Biochemist: The target is a peptidoglycan binding-like domain-containing protein from the Parcubacteria group.

Target sequence: MQAGQGSQSQWCHDFYVNLRVGDRGNDVSALQHALNLDLGQIVEETGYFGEDTASAVTGLQEKYRGEILTPNGLRYGTGFAGSSTRKKLNQLYGCGVELPYSTPMPPYPTPYPTPFPTPPPINN

Starting minibinder: MDELDKFMLSFEEDFEELIKQLKNMSDDDKLDKISMIIVNKYKGKGFKLSEKDYLKVFKFVKEQIKR

Structure prediction before any mutation:
């Protein structure tokens, strides 16, 4: 039985490393995907952080300027996926963003063992 | 010499002070923080950055951080 692995509701990525022009890899592909989800289809998901990706990051930063730019004293989007940008992306698309609060475990341990060898898929 | 090269050279005195203020950061975070400041000031003059411009900024800042 498949958990809700639908494309839009199940996709997530945790952005733990700074990303900038010239970077390559899965973190860059995930960034491009997140930018397309948030801003509309605006970049190719190449896995290469080029000028188009920098422009899209700038757009995201300006959309969320109160959270990304203003606290850092920045007036313009930078095009860099640094710590503040990654924090916002993780809030929007991090693993667990599907629900208002991700609760893969209860606030306290239960006295019962689970009825399964692995927990069922998250139904959050 | 292009406008970005002139701008970055004018920043040399500011780099020493800025790097001292950021000494508790990793070099990777310093790279982003200093580069973001340069990019913001450059954009404030009405210029845009190409991919080559971003790479020039990163290379320049990396060299300053090493010192």
């Amino acid at each position: 039985m498949q958990a809700g692995q639908g494309s839009q509701s199940q996709w997530c990525h945790d952005f733990y490393v700074n990303l900038r022009v010239g970077d390559r890899g899965n973190d860059v592909s995930a960034l491009q995907h997140a930018l397309n989800l948030d801003l509309g289809q605006i970049v190719e998901e190449t896995g290469y952080f080029g000028e188009d990706t920098a422009s899209a990051v700038t757009g995201l930063q300006e959309k969320y300027r109160g959270e990304i730019l203003t606290p850092n004293g920045l007036r313009y989007g930078t095009g860099f996926a640094g710590s503040s940008t990654r924090k916002k992306l993780n809030q929007l698309y991090g693993c667990g963003v599907e629900l208002p609060y991700s609760t893969p475990m209860p606030p306290y341990p239960t006295p019962y063992p689970t009825p399964f060898p692995t927990p069922p898929p998250i139904n959050n | 010499m292009d406008e970005l090269d002139k701008f970055m050279l004018s920043f040399e005195e500011d780099f020493e002070e800025l790097i001292k203020q950021l000494k508790n950061m990793s070099d990777d975070d310093k790279l982003d923080k200093i580069s973001m400041i340069i990019v913001n000031k450059y954009k404030g003059k009405g210029f845009k950055l190409s991919e080559k411009d971003y790479l020039k900024v990163f290379k320049f800042v990396k060299e300053q951080i090493k010192r």

Structural biologist: All structures and outcomes here are computed rather than measured, with each effect inferred by comparing modelled interfaces.

Biochemist: The first trial puts D29L into the binder. Predicted gain, loss or no change?

Structural biologist: A large loss. D29, on helix 2, hydrogen-bonds to target N18, and with leucine there the binder has no reliable placement. Leucine's side chain cannot make that bond, which may be why. The starting design remains the baseline.

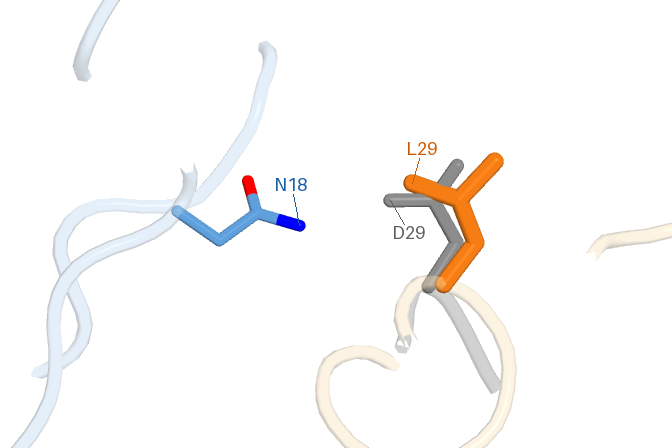
Close-up of D29L by target N18, with the old side chain gray, the new one orange and target residues blue. The close-ups each come from a single predicted structure, whose polar contacts are dashed; a bond that most other predictions lack is treated as absent in the text.

Biochemist: Suppose M36E and G44D were present. Would the model make this a poorer binder?

Structural biologist: No, a better one, and both enter the baseline. On helix 2, E36 keeps methionine's packing against target L74, T78 and F80 and adds a hydrogen bond to T78. G44 only grazes target Y76, whereas D44 packs against it, hydrogen-bonds to it and forms a salt bridge with target R75. Either mutation could carry the gain.

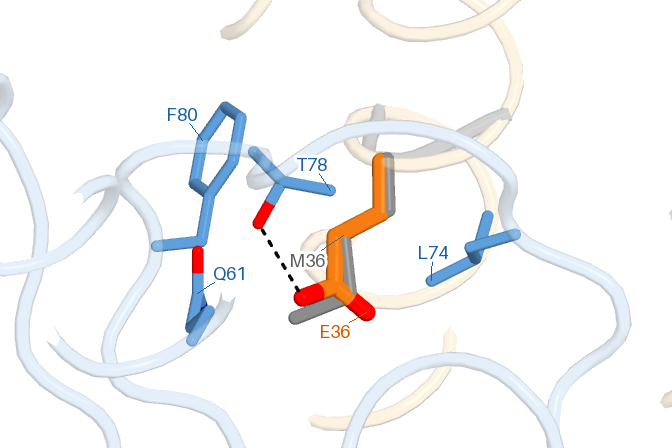
Close-up of M36E with target Q61, L74, T78 and F80.

Biochemist: Is K33L predicted to be favourable or unfavourable for binding?

Structural biologist: Strongly unfavourable, so K33 stays. This helix 2 lysine hydrogen-bonds to target N72 in the baseline. Leucine lacks its polar tip, which may explain why the model cannot settle on a complex.

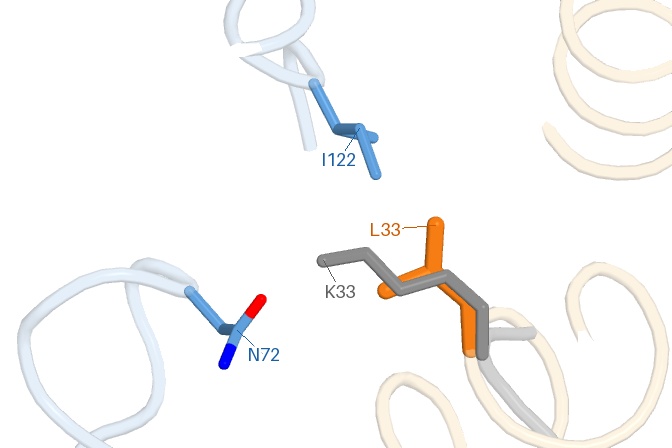
Close-up of K33L with target N72 and I122.

Biochemist: Do D32Q and L55A together reduce the predicted affinity?

Structural biologist: Yes, sharply, leaving no dependable binding mode, and both are dropped. D32 hydrogen-bonds to target N18 and pairs with target R20, while L55, on helix 3, rests against target V21. Glutamine removes a charge and alanine shortens a hydrophobic side chain, but their effects cannot be separated.

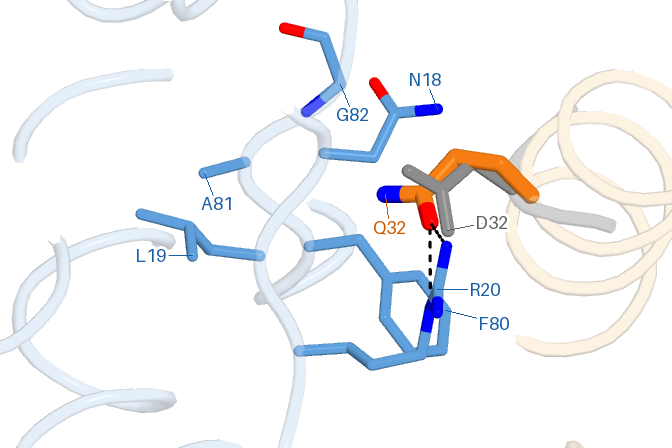
Close-up of D32Q with target N18, R20 and F80 among the neighbours.

Biochemist: Gain, loss or no change expected from N40L?

Structural biologist: A loss, so N40 stays. It lies against target L74 and Y76 and hydrogen-bonds to the backbone of target R75 and Y76. Leucine keeps the packing and reaches target T78, but forfeits those bonds, and binder E36, V39 and K43 each lose some packing. The amide probably holds helix 2 in register with this loop.

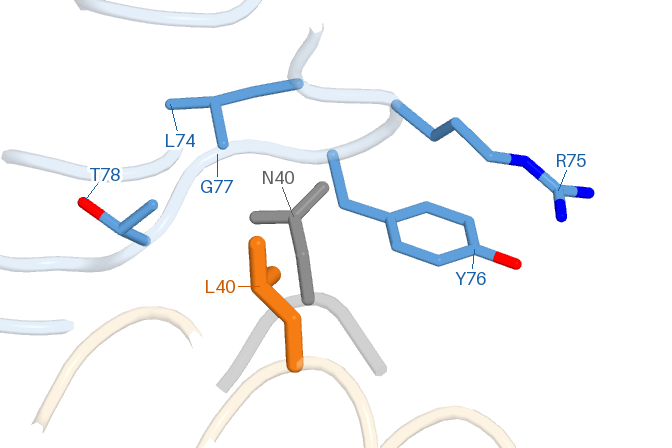
Close-up of N40L along the target loop from L74 to T78.

Biochemist: Suppose S35G were present. Would predicted binding be poorer?

Structural biologist: Yes, far poorer, and the baseline stands. S35 sits against target F80, and with glycine the placement becomes uncertain. Glycine removes side-chain contact and can loosen a helix, either of which might matter with these particular neighbours.

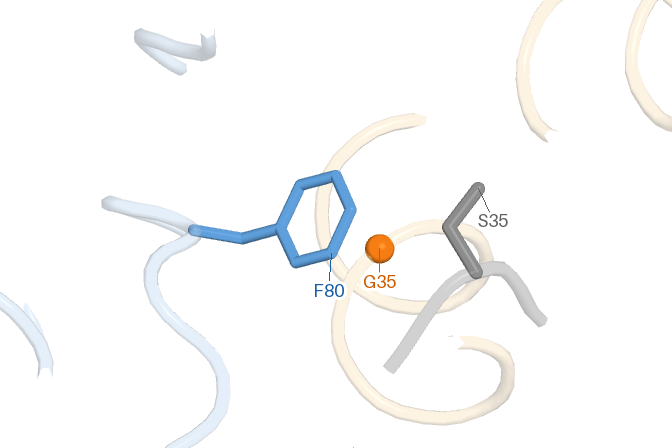
Close-up of S35G beside target F80.

Biochemist: State whether I37L with V39A looks favourable in the model.

Structural biologist: Very unfavourable, with no convincing complex, so neither is kept. I37 just brushes target L74, while V39 packs against target T78 and F80. Shrinking the valine could leave a gap there, though the pair does not isolate that cause.

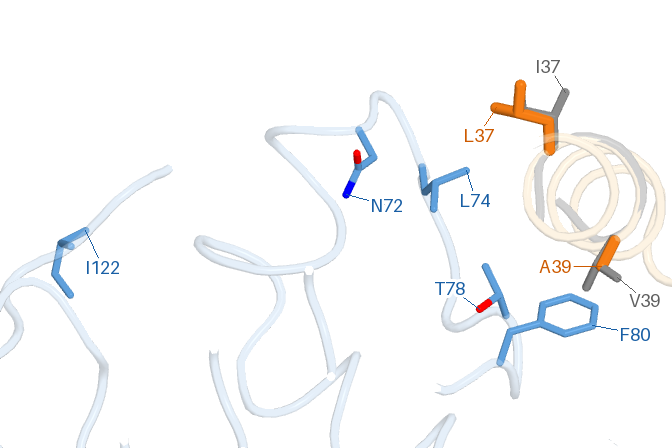
Close-up of V39A and I37L with target L74, T78 and F80 among the neighbours.

Biochemist: Does Y54N reduce the computed affinity?

Structural biologist: Yes, so the tyrosine stays. From helix 3, Y54 contacts target V21, A54 and F80 and hydrogen-bonds to the backbone of target T78. Asparagine retains only the F80 contact, apparently too short to span the site. Binder E51 also trades packing on target Y48 for packing on the target's own E51.

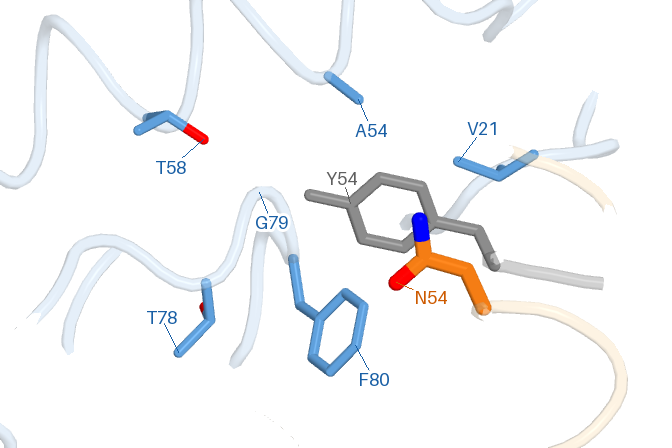
Close-up of Y54N with target V21, A54, T78 and F80 among the neighbours.

Biochemist: What about F58I: a modelled gain, loss or no change?

Structural biologist: A large gain, and it joins the baseline. On helix 3, isoleucine touches the same target residues as phenylalanine: R20, V21 and F80. Binder Y54 gains packing on target T78, while binder V39 loses target F80. The smaller side chain may let the helix settle better, but the contacts alone don't explain so large an effect.

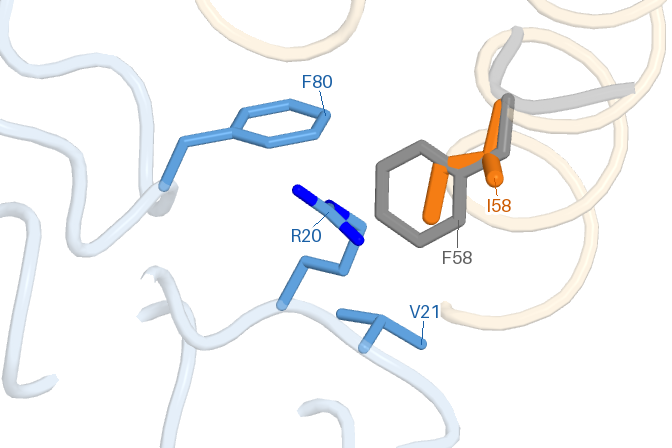
Close-up of F58I with target R20, V21 and F80.

Biochemist: Suppose D29E and K43E were present. Would you expect a poorer binder?

Structural biologist: Yes, much poorer, with no trustworthy placement, and both are discarded. D29E lengthens the side chain that hydrogen-bonds to target N18. K43E reverses the charge of a helix 2 residue that lies on target Y76 and hydrogen-bonds to the backbone of target G77. Glutamate cannot donate that bond, though either change could be responsible.

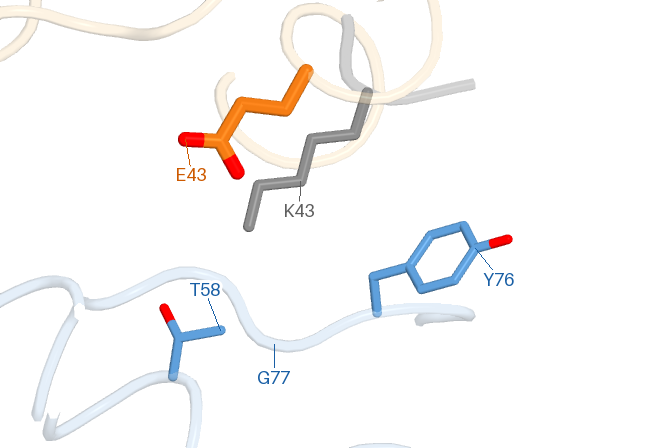
Close-up of K43E with target T58, Y76 and G77.

Biochemist: Are D14E, D32V and S35G together predicted to be favourable or unfavourable?

Structural biologist: Favourable, and all three enter the baseline. Position 14, on helix 1, has no lasting target contact either way. V32 gives up the salt bridge to target R20 but keeps packing on target N18 and reaches target F80. G35 only skims F80, binder V39 regains it, and binder L31 eases away from R20. S35G was very costly alone on an earlier baseline, so perhaps valine now compensates. No single mutation can take the credit.

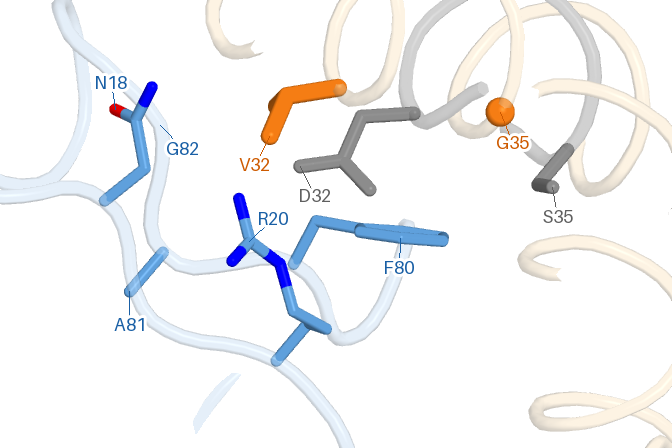
Close-up of D32V and S35G with target N18, R20 and F80 among the neighbours.

Biochemist: Does E16Q reduce the predicted affinity?

Structural biologist: No, it raises it, and Q16 is carried forward. Neither side chain at this helix 1 position stays in contact with the target. Binder E51 gains packing against target E51, but that hardly explains the improvement, which may be indirect.

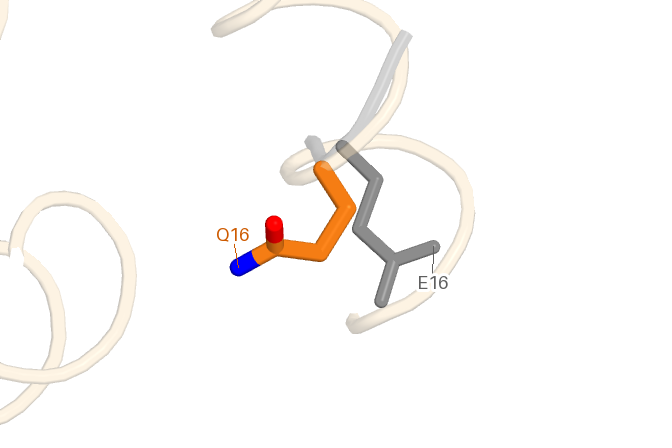
Close-up of E16Q, with no target residue near enough to be drawn.

Biochemist: Computed gain, loss or no change from V39E?

Structural biologist: A large loss, so V39 stays. Valine nestles against target T78 and F80, and with glutamate the model finds no secure fit. Partly burying a charge beside that aromatic ring is probably costly.

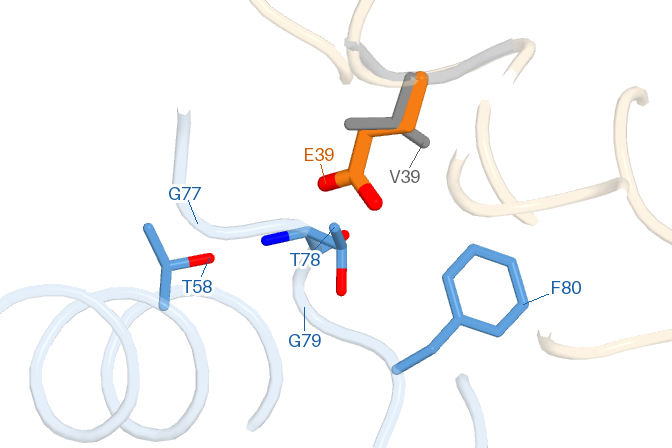
Close-up of V39E with target T78 and F80 among the neighbours.

Biochemist: Suppose L31A, K43Q and D44E were present. Would the modelled binding be poorer?

Structural biologist: Yes, far poorer, with the placement in doubt, and none is kept. L31 has only a glancing contact with target R20. K43 engages target Y76 and G77, and D44 engages target R75 and Y76. The mutations respectively trim a hydrophobic residue, remove a charge and lengthen an acid, and this trial cannot apportion the loss.

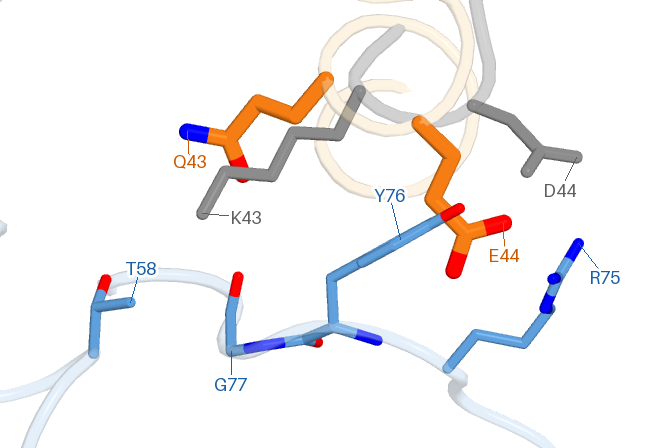
Close-up of K43Q and D44E with target T58, R75, Y76 and G77.

Biochemist: State whether E36I with I58K is expected to favour binding.

Structural biologist: It is strongly unfavourable, giving no credible complex, so the baseline holds. Isoleucine at 36 cannot hydrogen-bond to target T78. Lysine at 58 would put a positive charge by target R20 and the hydrophobic V21 and F80. Either could be the cause.

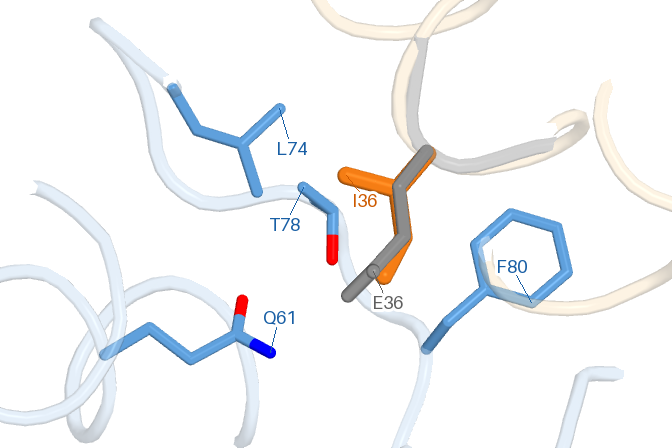
Close-up of E36I with target Q61, L74, T78 and F80.

Biochemist: Does D44E alone reduce the predicted affinity?

Structural biologist: No, it leaves it about as is, and D44 stays. E44 still packs on target Y76 but loses the hydrogen bond to it and the salt bridge with target R75. Those bonds therefore seem dispensable here, which points to L31A or K43Q in the earlier triple mutant.

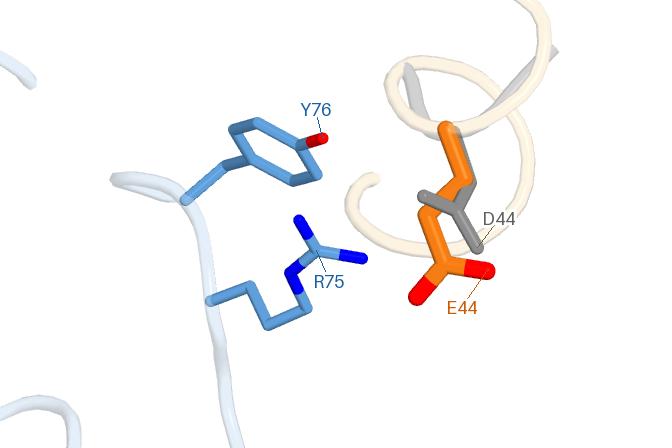
Close-up of D44E with target R75 and Y76.

Biochemist: Predicted gain, loss or no change from L55E?

Structural biologist: Essentially no change, and L55 stays. Leucine packs against target V21, while glutamate only grazes V21 and target Y48. The position seems peripheral enough to accept a charge.

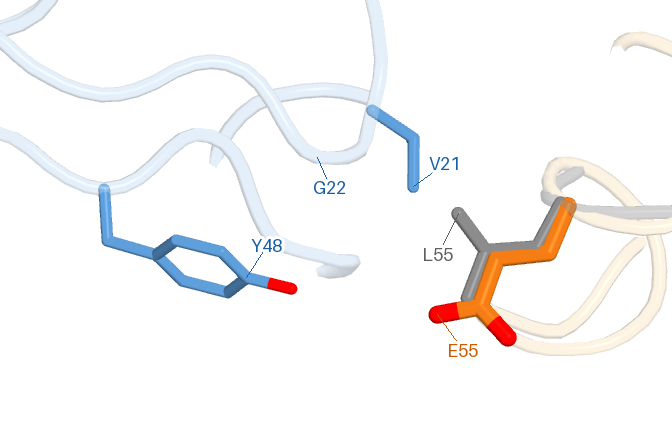
Close-up of L55E with target V21, G22 and Y48.

Biochemist: Which design comes out best overall?

Structural biologist: The one carrying D14E, E16Q, D32V, S35G, M36E, G44D and F58I. It is predicted to bind far better than the starting design, with a confidently modelled interface.

Final sequence: MDELDKFMLSFEEEFQELIKQLKNMSDDDKLVKIGEIIVNKYKDKGFKLSEKDYLKVIKFVKEQIKR

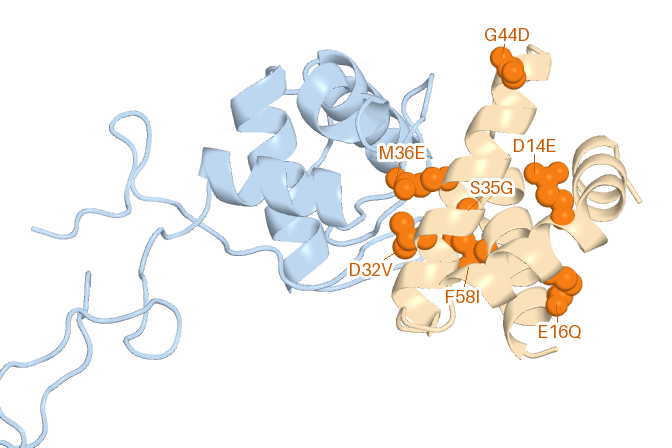
The whole final complex, with the target pale blue, the binder pale orange and side chains that differ from the start as orange spheres.

Biochemist: So what does this target want from a binder?

Structural biologist: The predictions favour hydrophobic packing around target F80 and V21, flanked by polar contacts. On the binder, that means valine at 39, isoleucine over phenylalanine at 58, and a tyrosine at 54 that also reaches the target's T78 backbone. V32 and G35 are supported only as part of a combination.

Along the target's L74 to T78 loop, they favour binder N40 for its backbone hydrogen bonds, with E36, K43 and an acid at 44, though the individual contributions of these three are less certain. Binder D29 suits target N18. Binder D28 pairs with target R20 and binder E51 hydrogen-bonds to target Y48, but neither is tested by mutation.

The predictions argue against leucine at 29, 33 or 40, a negative charge at 39, a short polar side chain at 54, and glycine at 35 without accompanying changes. Positions 44 and 55 look more forgiving, since each accepts glutamate.